Reading a minibinder's interface with phenol hydroxylase

A phenylalanine on a loop of the target, a phenol hydroxylase from Mycobacteriales, meets both helices of a 63-residue minibinder. Nearby, a binder strand pairs with a target strand. Every structure and outcome here is computed, with nothing measured in a laboratory.

Target sequence: MSVVKSIGAYDVLGRDRQELFGDDLLVNLLWEGQIFITVPTCCRVPRHMTWGEFKAQVLDPWAGSDPDYRPEAAGDWRLDETPFEPRPEQTLAELGVVHKGLIRFRVA

Starting binder: QIQFYIGDYPGVEYPPGASQIEYLRLTHEKQVREMREENRSPEDLRKARIIYENLLKLLEANQ

Predicted complex (target, then binder):
């Protein structure tokens, strides 16, 4: 349920600090309303990865752990509590995704 | 280069030295206990198991 505060074993000795990641970001995902996925994903991805690439290579494989997941129905995107409308060609950096940022979504 | 990491599941401590696969198993075990205590249907338990197995495959592919 709480997906935000801890990165588990990776938080030891500040291993999650931005300077240790170079051009990469740690990104957290929260599928709101999904109660069967026991582990929130925390993914290391390049900051210049496009939204299209991120969704296809990170979000959809993780959410697809639920065989009822429909990628085309994912929406209601938020950075923390702030809604945003990502387009496939925009990079995570351009969208304002920060290191250890949380992307929230729902599936209709 | 994409790397998946497990975050914390409420009420399940990450044991010192445990692998992410071991932690995933512990979270699934807690989920199953909670579902049984809540008298969830066999269908829900089956869905939880399917999702656990798919998450395990995802982690194994990225290890």

Each candidate is compared with the parent sequence, the best design up to that point.

Is the Q31H candidate's predicted binding stronger or weaker?

Result: Neither; about equal. In the binder's first helix, Gln31 hydrogen-bonds to the backbone of target Ile35 and Phe36. Histidine keeps the Ile35 bond and still rests against target Phe36 and Thr38, though binder Met35 loses its packing on Phe36. The parent sequence stays.

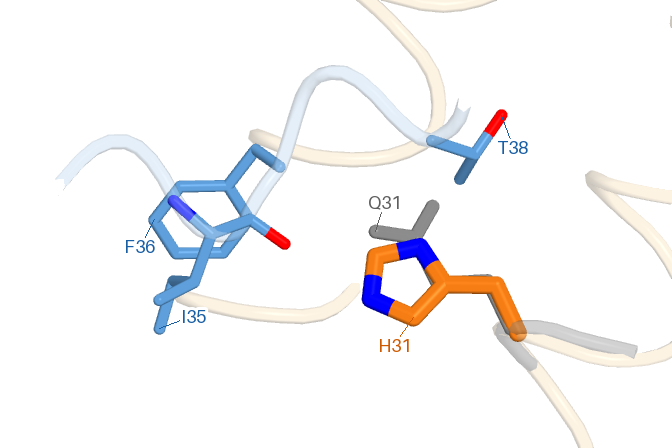
Q31H, with the old side chain gray, the new one orange, and target Ile35, Phe36 and Thr38 blue. Only one of the repeated predictions is pictured each time, with dashes for its possible hydrogen bonds; the discussion ignores those that don't recur across predictions.

Does R40M make this a weaker binder in the prediction?

Result: Not weaker, just about equivalent. Binder loop residue Arg40 only grazes target Ile35 and Phe36, and methionine grazes Phe36 alone. Binder Gln31 loses its bond to Ile35 at no evident cost. The change is left behind.

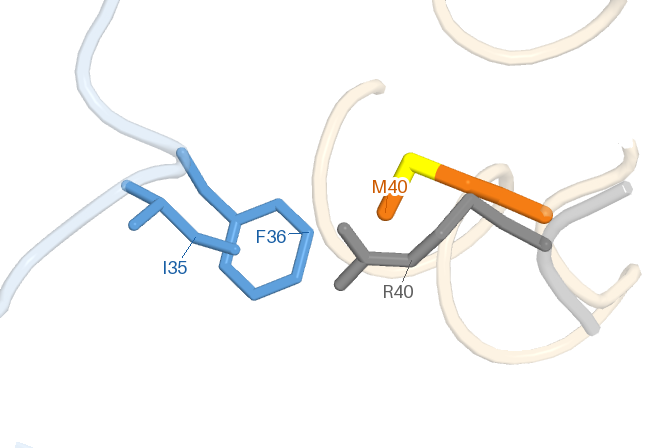
R40M beside target Ile35 and Phe36.

Is Q1S + F4Y expected to bind less or more avidly than the parent sequence?

Result: More avidly. On the binder's strand, Tyr4 keeps phenylalanine's packing against target Thr41, Cys43 and Val58 and adds a hydrogen bond to the Val58 backbone. Binder position 1 loses faint contacts, while binder Tyr14 reaches target Gly8. The new hydroxyl is a plausible cause, but the changes are not separated. Both carry forward.

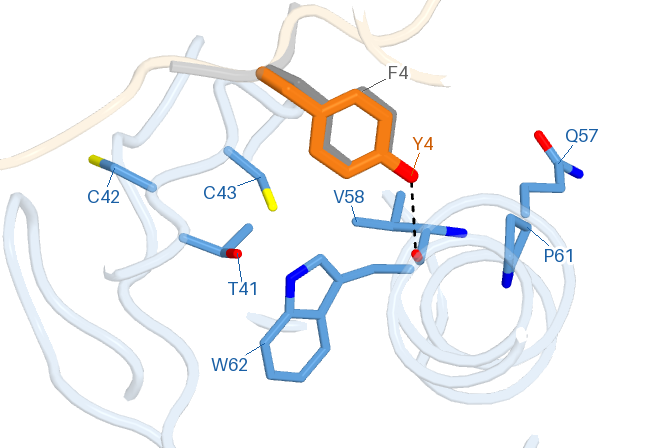
F4Y among target Thr41, Cys43, Val58 and Trp62.

Which word fits the modelled binding of N62Q: stronger or weaker?

Result: Stronger. Neither amide, near the end of the binder's second helix, holds a steady contact with the target, so the contacts do not explain the gain. Gln62 joins the parent sequence.

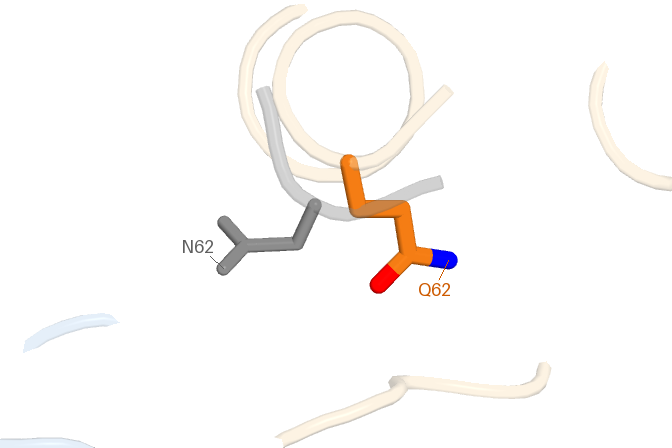
N62Q, with no target residue close enough to draw.

Would you expect Y9I + L55P to weaken binding?

Result: Yes, predicted binding is far weaker. In the parent sequence, binder Tyr9 lies against target Thr38, and binder Leu55 against target Ile37 and Ser65. The candidate cannot be placed reliably on the target. Proline may disrupt the second helix, although losing the loop's aromatic ring could also matter. Both changes are dropped.

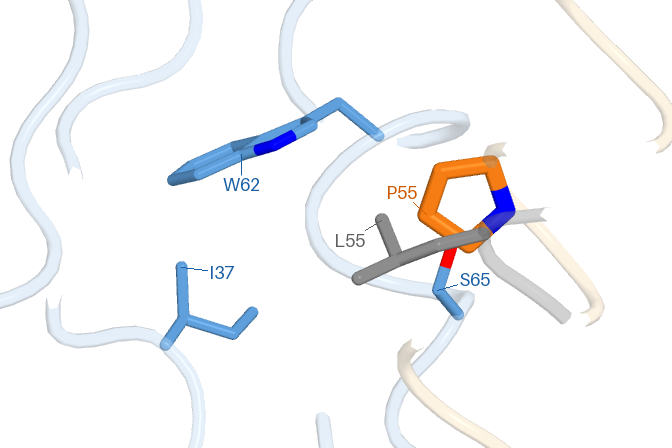
L55P near target Ile37, Trp62 and Ser65.

Does N54T bind less or more avidly in the model?

Result: Far less avidly. From the binder's second helix, Asn54 hydrogen-bonds to the backbone of target Ser65. Threonine still touches that serine but loses the bond, probably because its polar group has a shorter reach. Asparagine stays.

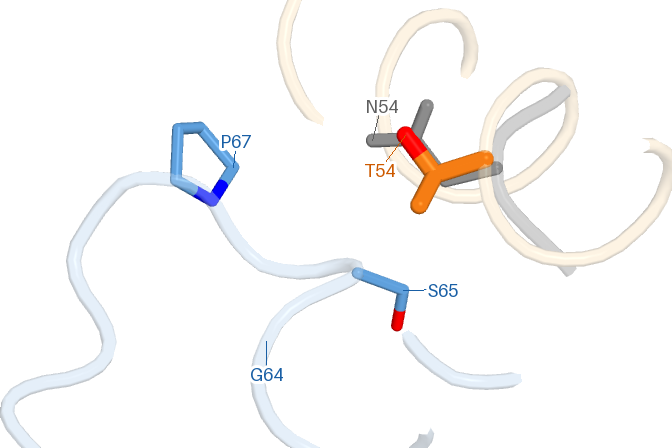
N54T beside target Gly64, Ser65 and Pro67.

Stronger or weaker: how would you call the predicted binding of Y4Q + L58F?

Result: Much weaker. Binder Gln4 gains a hydrogen bond to target Thr41 but gives up tyrosine's packing on target Val58 and Trp62 and its bond to the Val58 backbone. In the second helix, binder Phe58 touches target Pro61 as well as Trp62. The lost tyrosine seems the likelier cause, though either change could contribute. Neither is kept.

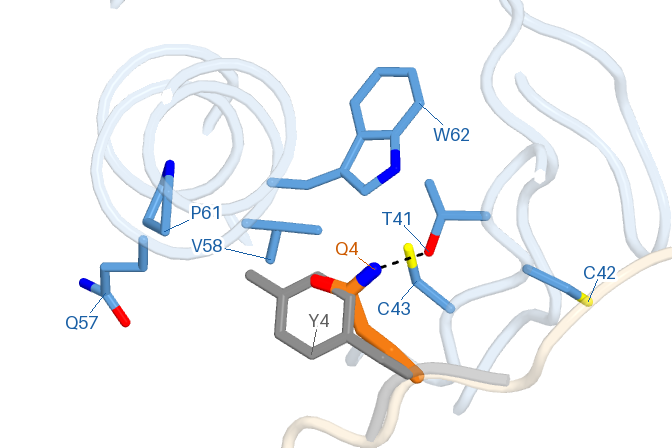
Y4Q among target Thr41, Cys43, Val58 and Trp62.

Can you tell whether K47A + L58A weakens computed binding?

Result: Yes, greatly. Binder Lys47 ordinarily leans on target Phe36 and forms salt bridges with target Asp66 and Asp68, while binder Leu58 covers target Trp62. Alanines are presumably too small for these jobs, but the model finds no dependable arrangement, and the blame cannot be divided. The parent sequence stands.

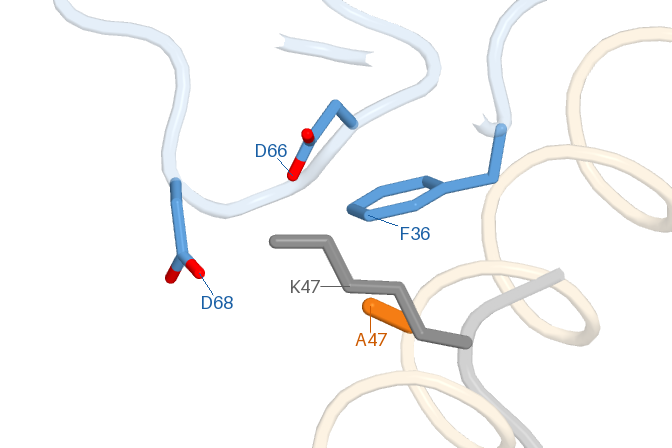
K47A near target Phe36, Asp66 and Asp68.

Is Y5W + Q31R predicted to bind less or more avidly?

Result: About equally avidly. Binder Trp5 preserves the strand's backbone bond to target Cys42 and its packing on target Leu26 and Cys42, adding contact with target Arg44. Binder Arg31 bonds to the target backbone at Ile35 instead of Phe36. Both positions appear to keep their roles, and neither change is adopted.

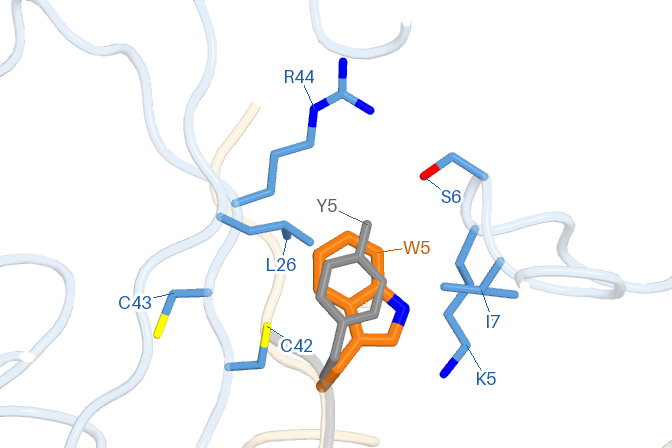
Y5W beside target Leu26, Cys42 and Arg44.

Which describes the computed binding of T27N: stronger or weaker?

Result: Stronger. In the binder's first helix, Thr27 brushes target Thr38, and asparagine brushes target Val39 too. Binder Tyr9 gains packing on Val39, while binder Tyr5 loses it on target Leu26. These small shifts offer no clear explanation. Asn27 carries forward.

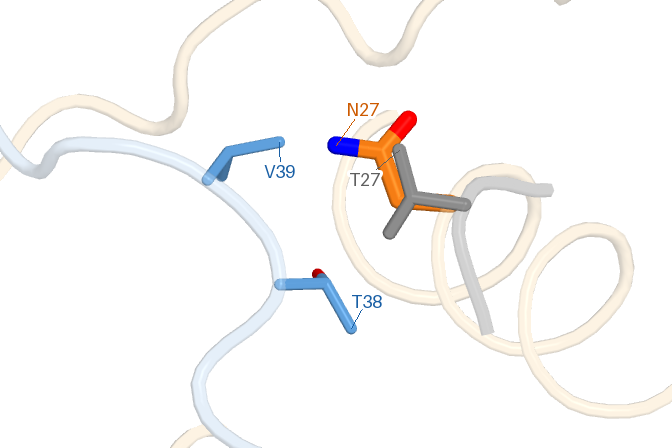
T27N beside target Thr38 and Val39.

Might M35Q give a weaker binder in the model?

Result: No, a roughly equivalent one. Binder Met35 sits against target Phe36, which the more polar glutamine hardly reaches. This first-helix contact seems dispensable, but methionine remains.

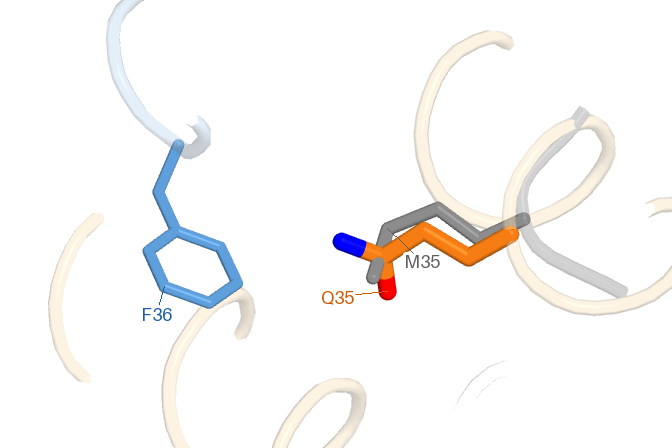
M35Q next to target Phe36.

Would you predict that M35F binds less or more avidly?

Result: About equally avidly, as modelled. The new ring meets target Phe36 just as methionine does, and binder Asp8 picks up contact with target Lys5. Pairing the aromatic rings brings no apparent advantage, and the change is set aside.

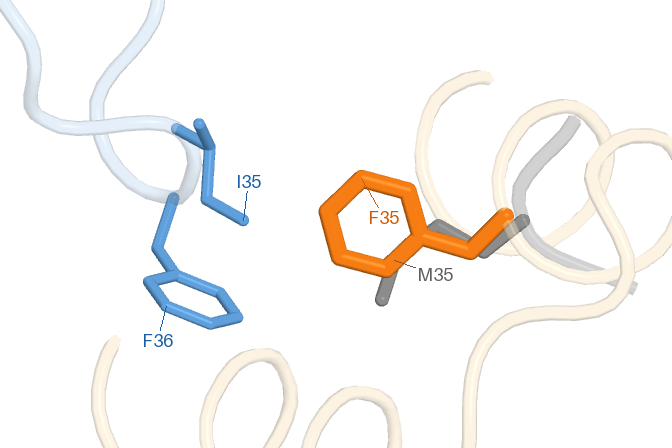
M35F beside target Ile35 and Phe36.

Is predicted binding stronger or weaker with K47S?

Result: Weaker. Binder Ser47 still touches target Phe36, and binder Ala48 joins it, but the salt bridges to target Asp66 and Asp68 disappear. This single change suggests that the acidic loop favors a long, positively charged partner. Lysine stays.

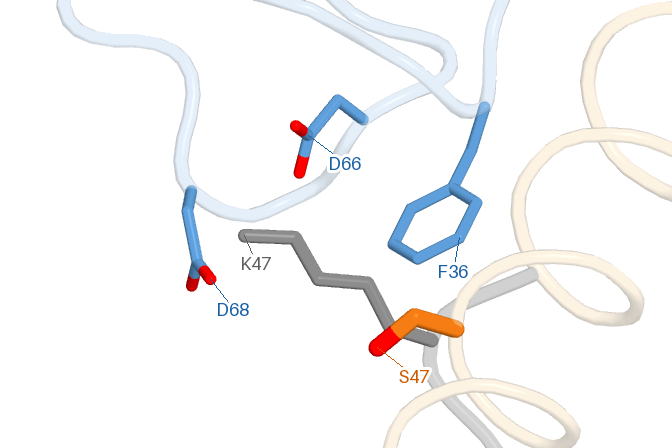
K47S near target Phe36, Asp66 and Asp68.

Does Q3R + Q31E weaken the expected binding?

Result: No, it is about equivalent. Binder position 3 pairs with target Arg44 through backbone atoms, which arginine supplies as well as glutamine. Binder Glu31 trades a bond to the target's Ile35 backbone and packing on Thr38 for both kinds of contact at target Ile37. Neither change is retained.

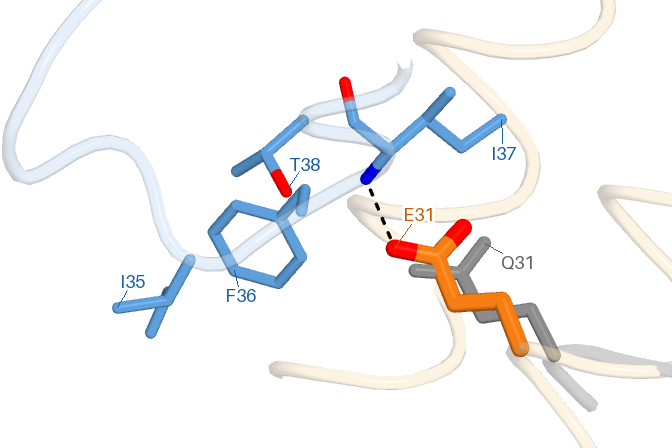
Q31E beside target Ile35, Phe36, Ile37 and Thr38.

Is S1Q + Y23R modelled to bind less or more avidly than the parent sequence?

Result: More avidly. Binder position 1 only skims the target either way, and position 23, in the first helix, makes no lasting contact. Elsewhere, binder Gly7 gains a backbone bond to target Pro40 and binder Ala48 meets target Phe36, while some packing on target Met49 and Thr38 is lost. The effect may be indirect and cannot be assigned to either change. Both carry forward.

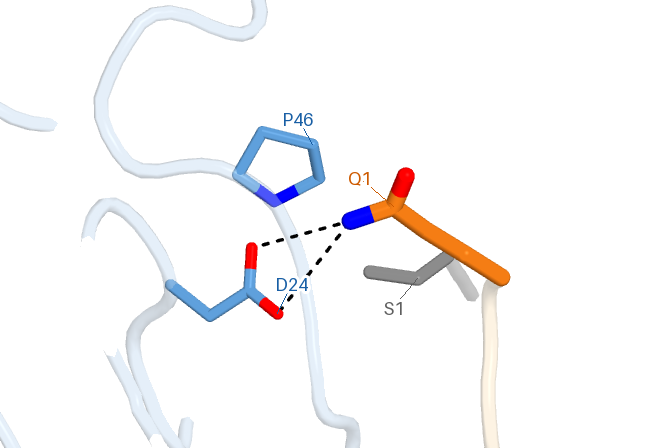
S1Q near target Asp24 and Pro46.

Which word would you pick for the predicted binding of Q31L + M35V: stronger or weaker?

Result: Weaker, by a wide margin. Binder Leu31 nestles against target Phe36 and Thr38, but its side chain cannot make glutamine's hydrogen bond to the Phe36 backbone. Binder Val35 scarcely reaches that ring. Since the tolerated replacements at 31 all bond to this loop's backbone, the missing bond is a reasonable suspect, although valine, a poor helix former, may share the blame. Both are discarded.

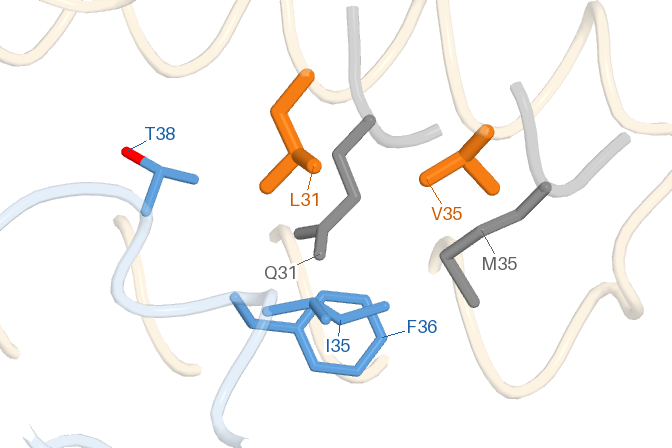
Q31L + M35V beside target Ile35, Phe36 and Thr38.

Is Q1S + K30R computed to be a weaker binder?

Result: Not weaker, just comparable. Binder position 1 lightly touches target Arg44 in either form, and neither lysine nor arginine at 30 steadily engages the target from the first helix. Binder Ile2 regains contact with target Met49, but the parent sequence is unchanged.

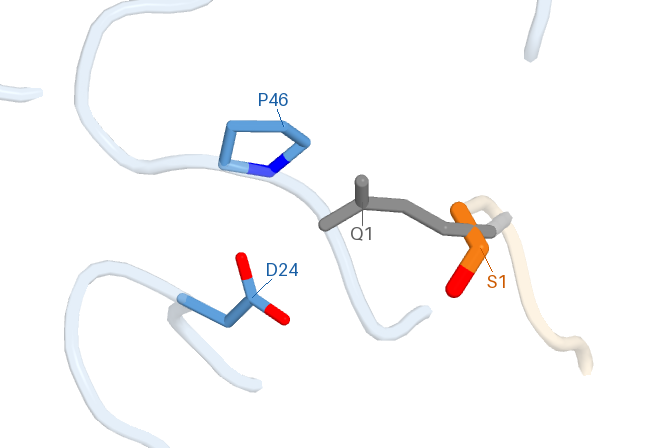
Q1S near target Asp24 and Pro46.

The best design overall carries F4Y + Y23R + T27N + N62Q. Its predicted binding is far stronger than the starting binder's, and its interface is modelled with confidence.

Final binder: QIQYYIGDYPGVEYPPGASQIERLRLNHEKQVREMREENRSPEDLRKARIIYENLLKLLEAQQ

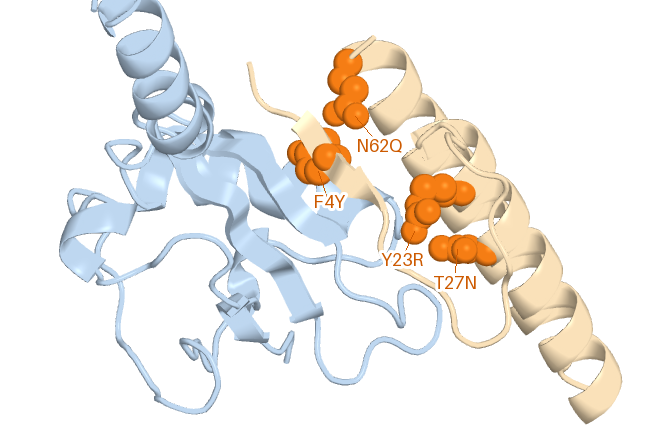
The final complex, with the target pale blue, the binder pale orange, and side chains that differ from the start as orange spheres.

Against this target, the predictions favor a binder whose backbone at positions 3, 5 and 7 pairs with target Arg44, Cys42 and Pro40. They favor tyrosine at binder position 4, with its ring against target Val58 and Trp62 and its hydroxyl bonded to the target backbone. From the helices, they favor a hydrogen-bonding side chain at 31 for the target's Phe36 loop, lysine at 47 for target Asp66 and Asp68, and asparagine at 54 for the target's Ser65 backbone. Binder Ile2, Ile50, Ile51, Leu55 and Leu58 supply nonpolar packing, though none is tested alone.

Binder positions 35 and 40 tolerate the single changes tried, and positions with little or no contact, such as 27 and 62, can still improve predicted binding. The predictions argue against shortening the side chains at 47 and 54. Less certainly, because the evidence comes from paired changes, they also argue against losing the ring at 4, a purely nonpolar residue at 31, proline within the second helix and alanine at 58.